Student: A phenylalanine on a helix of the target, a sulfurtransferase, sits where side chains from two helices of a 78-residue minibinder meet.

The target sequence is: MNNNNKIYQKIEKDSEGYLKKTEDWNTEIAKIIAQKENINLRSDHWKIIIFIRNFYLQFKLTPSMRMLIKSIKYKMNHSEINSIYLFKLFPKGPARQASKIAGIPRPNKCL

The starting binder is: SKEVREAIIVKLAKLEAKLKEKKKKLEKIYDALMKEKKENPNGEDADEVEEAIMEVIIKIIKLQTGINEAKDKIKKLQ

Co-folded model of the target and the binder:
Amino acid sequence: MNNNNKIYQKIEKDSEGYLKKTEDWNTEIAKIIAQKENINLRSDHWKIIIFIRNFYLQFKLTPSMRMLIKSIKYKMNHSEINSIYLFKLFPKGPARQASKIAGIPRPNKCL
Amino acid sequence: SKEVREAIIVKLAKLEAKLKEKKKKLEKIYDALMKEKKENPNGEDADEVEEAIMEVIIKIIKLQTGINEAKDKIKKLQ
């Protein structure tokens, strides 16, 4: 068990595994959460994770699936980003899984 | 020329300042909408408040993109 796993075990989480304090997040913690979500983080995953984390830090709001798609299109100039693309990266629910891995609060609606 | 380059930089700086002013006004509207959402989460106009929040967020993102583009252009001309 490496040092990052010990740190993760001590970090406060809610009953669903979301970080209670977003400040405890770093990229090593994100990798551990992704492993528990059965996701192997690649560059496309990281782009979405960093985007959604910056969104939360700016707006103090975890985006829904609809808002995520709309905001990514404006910020990243990716016309190909749609629900199919996001579900490919995050099969159990993009808003839920990306938010969890990004260390931000659970979205209000499960999408 | 240097004089043309400097005139363009001044124009871009004025644009950046205008966009920052608009962004600041929208951020105040955003704060008011978030306060309304928090205080009246089940009010009759909760759906309109949520849609207004979404619209303001998109406008803020567009303004930030324009601000960043102006900054980058100034940097390249310097």

How do they fit together?

Tutor: That phenylalanine is target F59. Binder Y30, on helix 1, rests against it and hydrogen-bonds to its backbone, while I57, I60 and I61 meet it from helix 2. That helix also runs along target R66, M67, K70, S71 and Y74. All structures and binding effects here are computed predictions, with none measured in a laboratory.

Student: Where does the Y30→H/I61→V candidate stand relative to the starting design?

Tutor: Far behind in predicted binding. Both original side chains touch target F59, and binder I61 also reaches target S71. With a smaller, more polar ring and a shorter aliphatic chain, no reliable complex emerges. Either substitution could be responsible.

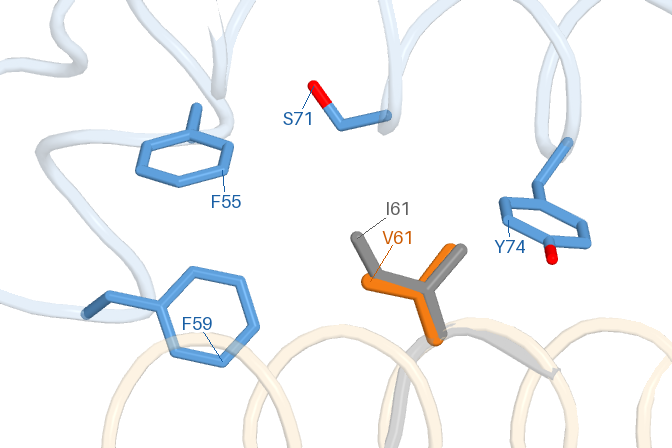
Binder I61→V is overlaid on the earlier pose near target F55, F59, S71 and Y74, with the old side chain gray, the new one orange and target residues blue. The close-ups each come from a single predicted structure, whose polar contacts are dashed; the text goes by what most predictions agree on, which may be fewer bonds.

Student: Is the binder improved by Y30→V?

Tutor: It appears not; predicted binding worsens sharply. The tyrosine's packing and hydrogen bond with target F59 give way to an uncertain placement of the whole binder. Valine is probably too short to span the gap from helix 1, and it is a poor helix former.

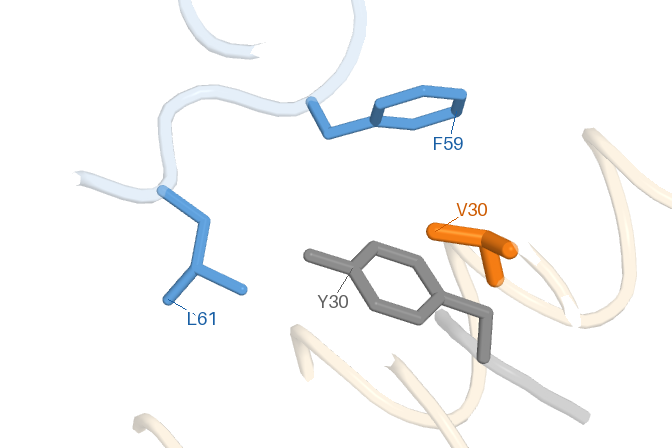
Binder Y30→V is shown with target F59 and L61.

Student: Is complex formation favoured or disfavoured by I57→W/I58→Y?

Tutor: Strongly disfavoured, in the prediction. Binder I57 nestles against target F55, F59 and M67, and binder I58 lies along target K70, S71 and Y74. The candidate finds no settled position, perhaps because one or both large rings keep helix 2 from lying close.

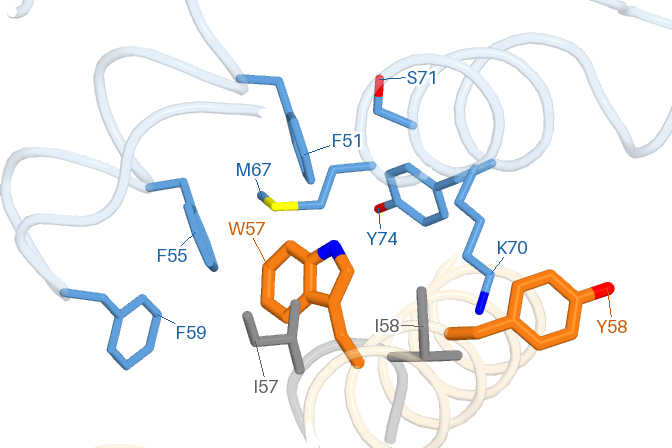
Binder I57→W/I58→Y is shown among target F55, F59, M67, K70, S71 and Y74.

Student: Does Y30→F/E51→L strengthen binding?

Tutor: No, modelled binding gets much weaker. Phenylalanine keeps the ring that meets target F59 but lacks the hydrogen-bonding hydroxyl, and leucine cannot make binder E51's salt bridge to target R66. No dependable arrangement is predicted, and this pair cannot tell us which loss matters.

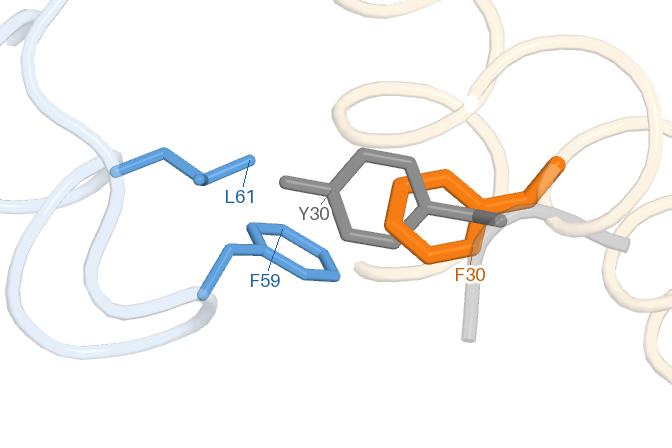
Binder Y30→F is shown beside target F59 and L61.

Student: Suppose I claim that I61→V alone makes a better binder. Do you agree?

Tutor: I disagree; it is predicted to bind far worse. Binder I61 fits against target F59 and S71, and removing a single carbon leaves the docking uncertain. That suggests a need for isoleucine's reach, and this substitution could suffice to explain the first candidate's result.

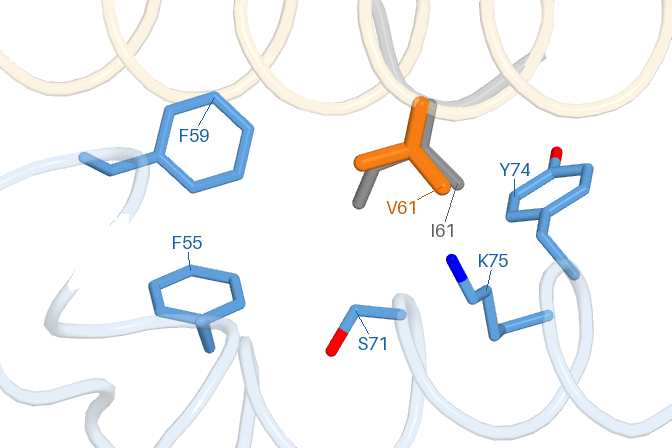
Binder I61→V is overlaid on the earlier pose near target F55, F59, S71, Y74 and K75.

Student: Where does M54→A/I58→Q/I60→F stand against the running best, still the starting design?

Tutor: Far behind, as computed. Binder M54 lies against target R66 and M67, binder I58 against target K70, S71 and Y74, and binder I60 against target F59. The substitutions respectively remove bulk, add polarity and add a ring. No clear binding mode remains, and their effects cannot be separated.

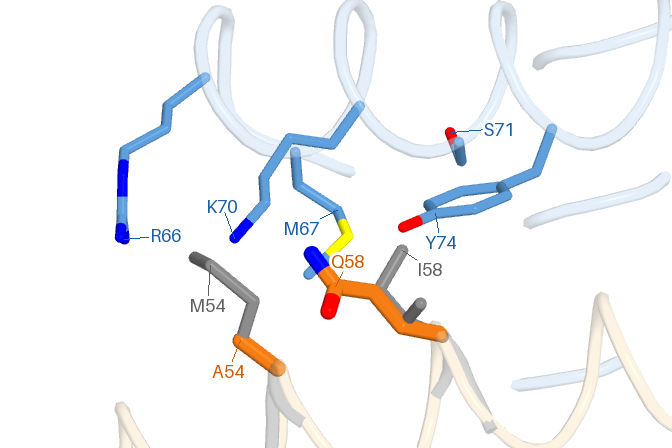
Binder M54→A and I58→Q are overlaid on the earlier pose near target R66, M67, K70, S71 and Y74.

Student: Is the binder improved by E3→M/Y30→F?

Tutor: It appears so, by a large predicted margin, and both substitutions enter the running best. Binder F30 still leans on target F59 without the hydrogen bond, and binder M34 now meets target L61. Position 3, early in helix 1, has no lasting target contact before or after. Neither substitution earns sole credit, but the hydroxyl looks dispensable here, which casts some suspicion on E51→L in the earlier pair.

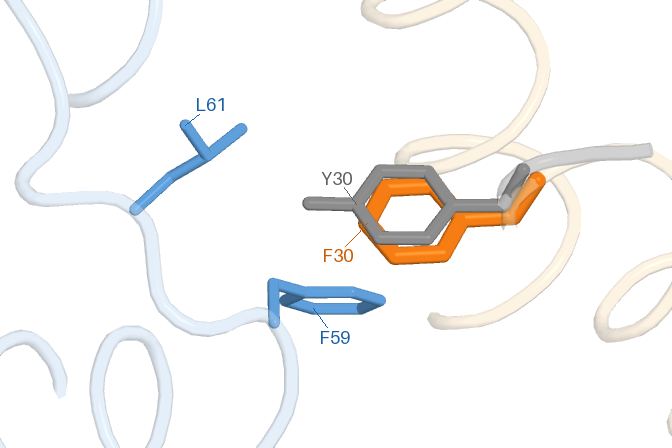
Binder Y30→F is shown with target F59 and L61.

Student: Is complex formation favoured or disfavoured by E27→L/I57→L?

Tutor: Heavily disfavoured, according to the prediction. Binder E27, on helix 1, has no stable partner, whereas I57 sits against target F55, F59 and M67. The candidate cannot be placed reliably. Leucine branches differently from isoleucine, so shape may matter at 57, though position 27 could contribute.

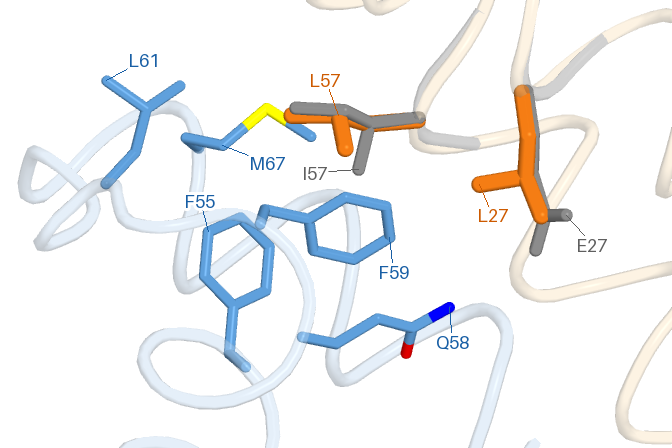
Binder E27→L/I57→L is overlaid on the earlier pose near target F55, Q58, F59, L61 and M67.

Student: Does E27→Y/K37→N/I60→Q strengthen binding?

Tutor: No, it is expected to get much weaker. Binder position 27 remains unengaged, and position 37 trades a glancing touch on target L61 for one on L111. Binder Q60 still meets target F59, but a polar amide may suit that ring less than isoleucine does. Elsewhere, binder E50 gains contact with target C110, and binder I61 loses the contact with target F55 that it has in the running best.

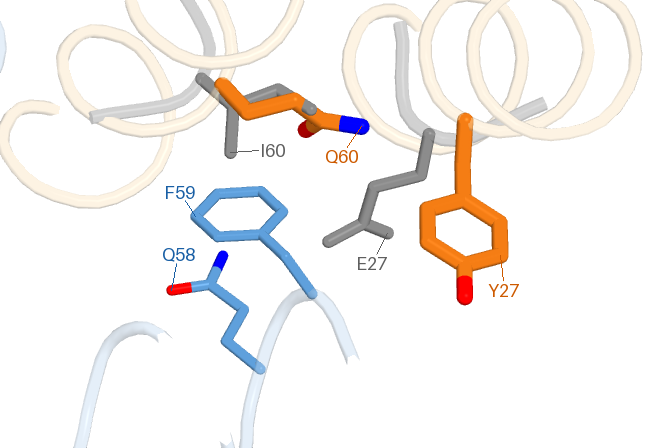
Binder E27→Y and I60→Q are shown with target Q58 and F59.

Student: My claim is that K23→S/E27→L/E51→Y beats the running best. Agree or disagree?

Tutor: Disagree; its computed binding is worse. Binder K23 grazes target Q58 and binder E51 pairs with target R66, while none of the new side chains holds a target contact. Losing that charge pair is a plausible cost, although it is not isolated.

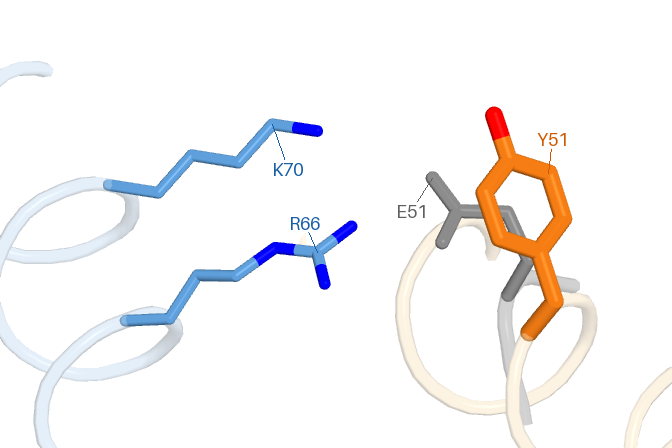
Binder E51→Y is shown with target R66 and K70.

Student: Where does E27→S/I57→F/K62→D stand relative to the running best?

Tutor: Far behind in the predictions, with no trustworthy docking. Phenylalanine may crowd the space binder I57 fills by target F55, F59 and M67. Binder K62 lies along target Y74 and hydrogen-bonds to it, an arrangement that a short, negative aspartate is unlikely to copy. Binder E27 has no regular contact to lose.

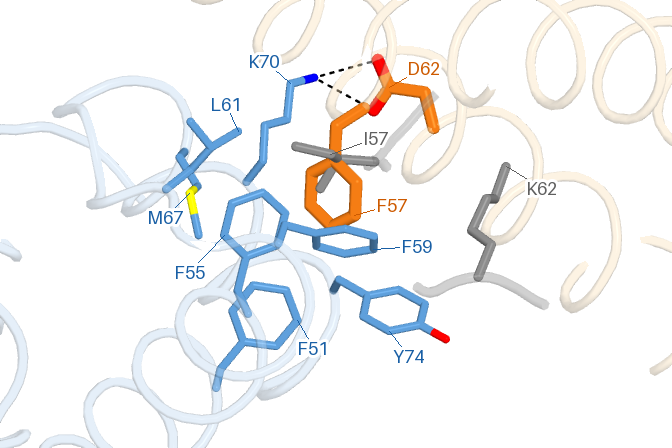
Binder I57→F and K62→D are shown among target F55, F59, M67, K70 and Y74.

Student: Is the binder improved by I57→L/I61→F/K62→E?

Tutor: It appears not; modelled binding worsens greatly. This reshapes both isoleucines facing target F55 and F59 and reverses the charge beside target Y74. The resulting complex is too uncertain to show which change does the harm.

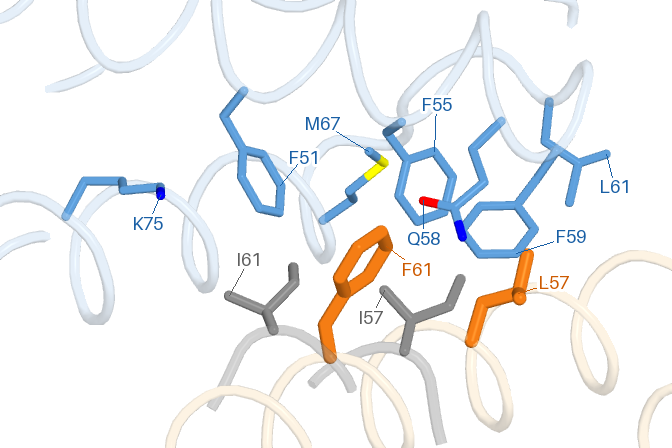
Binder I57→L and I61→F are shown among target F55, Q58, F59, M67 and K75.

Student: On the present running best, is complex formation favoured or disfavoured by I61→V?

Tutor: Again strongly disfavoured, as modelled. Binder V61 keeps target F59 but falls short of target F55 and S71, which isoleucine reaches, and binder I58 loses target M67. The smaller side chain seems to loosen the fit of helix 2.

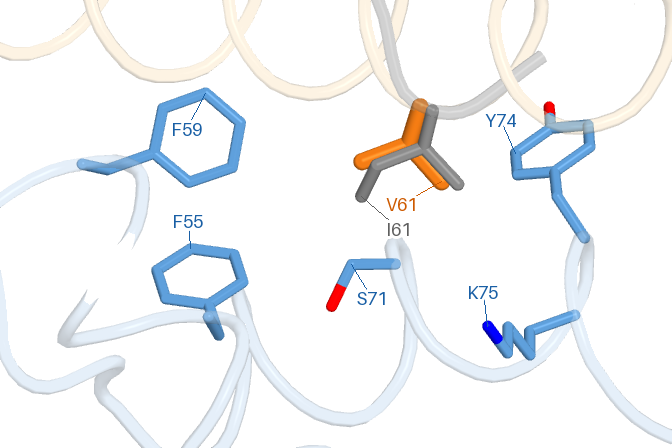
Binder I61→V is shown with target F55, F59, S71, Y74 and K75.

Student: Does K62→F strengthen binding?

Tutor: No, predicted binding gets far weaker. Lysine offers target Y74 both a flexible hydrocarbon stem and a hydrogen-bonding tip. Phenylalanine could stack on a tyrosine in principle, yet the binder loses its defined position. I infer that lysine's flexibility or positive tip matters here.

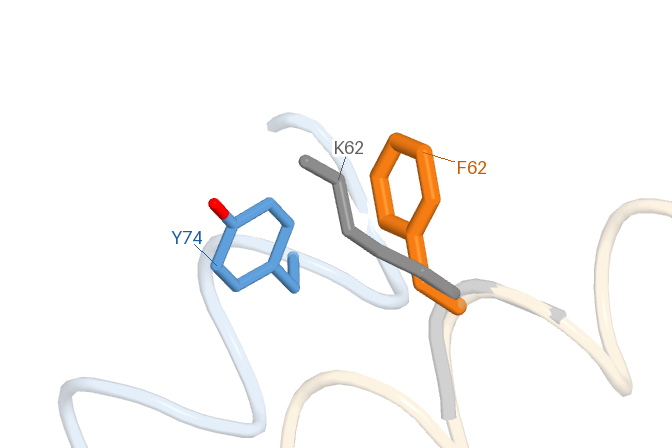
Binder K62→F is overlaid on the earlier pose beside target Y74.

Student: Say I claim that Q64→E binds better than the running best. Do you agree?

Tutor: I agree, it is predicted to bind better, and it becomes the running best. Binder Q64, on helix 2, has no persistent partner, whereas E64 hydrogen-bonds to target Q58. A carboxylate is a strong acceptor, which may explain the gain. Binder I61 meanwhile slips away from target F55 and S71, so those contacts alone cannot explain valine's poor showing.

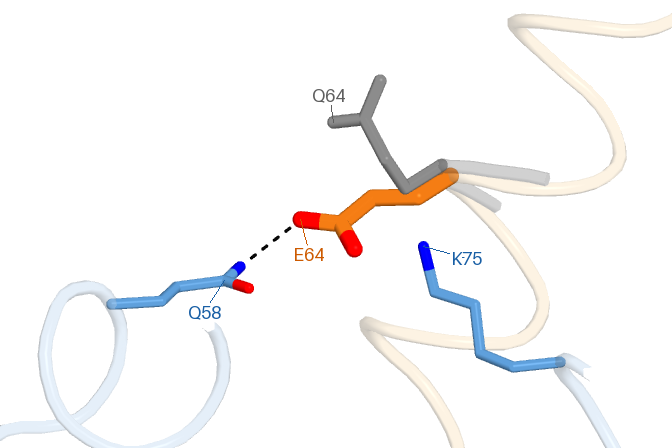
Binder Q64→E is shown with target Q58 and K75.

Student: Where does M54→E/I58→L/N68→D stand relative to that running best?

Tutor: Ahead in predicted binding, so all three are carried forward. Binder E54 keeps methionine's contact with target M67 but not R66. Binder L58 covers target M67, K70, S71 and Y74 just as isoleucine does, and binder D68 brushes target K75, where asparagine has no steady partner. Binder I61 regains target F55 and S71, while binder E51 loses its salt bridge to target R66. Extra negative charge may suit this basic stretch of the target, but no single substitution can be credited.

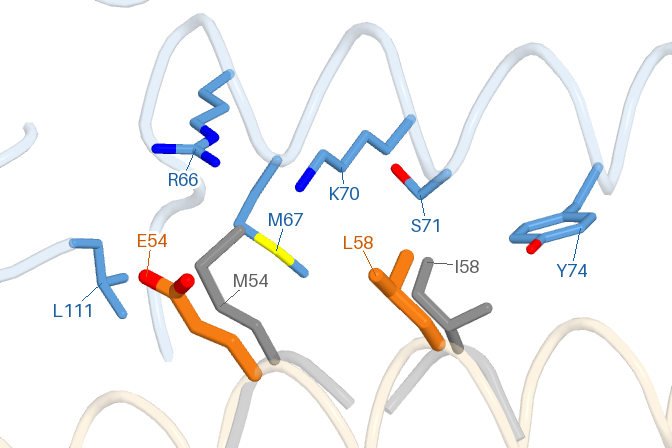
Binder M54→E and I58→L are shown among target R66, M67, K70, S71 and Y74.

Student: Is the binder improved by T65→G/E69→R?

Tutor: It appears not; computed binding is about the same, and the running best stays. Binder T65 hydrogen-bonds to the backbone of target Y74, and binder E69 is unengaged. Their replacements only skim target Y74 and K75. The contacts do not explain why losing that bond carries no evident cost.

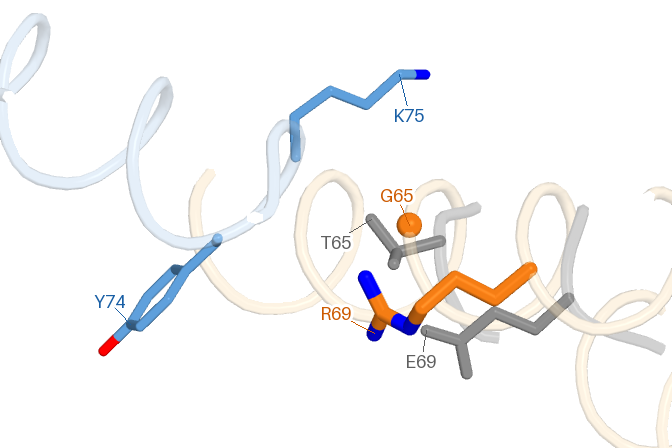
Binder T65→G/E69→R is shown with target Y74 and K75.

Student: Which design is best overall?

Tutor: The one carrying E3→M/Y30→F/M54→E/I58→L/Q64→E/N68→D. It is predicted to bind far better than the start, with a confidently modelled interface.

Its sequence is: SKMVREAIIVKLAKLEAKLKEKKKKLEKIFDALMKEKKENPNGEDADEVEEAIEEVILKIIKLETGIDEAKDKIKKLQ

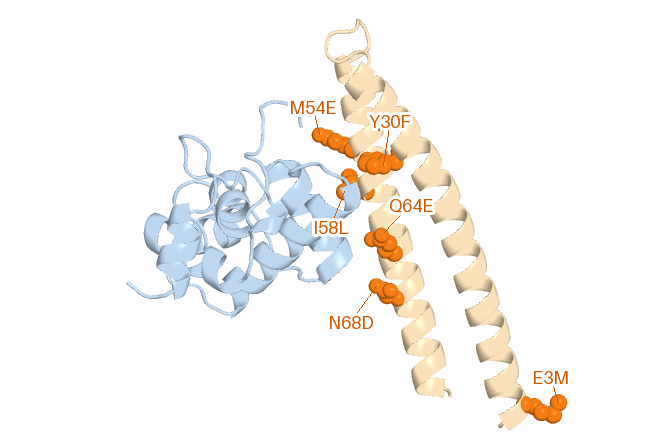
The whole final complex shows the target in pale blue and the binder in pale orange, with side chains that differ from the start as orange spheres.

Student: So what does this target want from a binder?

Tutor: The predictions favour a closely fitted hydrophobic centre. Binder I57 and I61 sit against target F55 and F59, with binder I60 and an aromatic ring at 30 also covering F59, and binder M34 on target L61. An aliphatic side chain at binder position 58, leucine in the best design, spans target M67, K70, S71 and Y74.

Around that centre, they favour polar partners. Binder K62 lies on target Y74, and binder E64 hydrogen-bonds to target Q58 and, in the final complex, forms a salt bridge with target K75. Acidic residues at binder positions 54 and 68 and methionine at 3 accompany gains, without being separately established. Binder T65's hydrogen bond and E51's salt bridge can each be lost in some settings without a net penalty.

The clearest things to avoid in the binder are valine at 30 or 61 and phenylalanine at 62, each of which sharply lowers predicted binding alone. Leucine or aromatics at 57, glutamine or tyrosine at 58, glutamine or phenylalanine at 60, phenylalanine at 61 and acids at 62 also look unfavourable, though that evidence comes only from combined substitutions.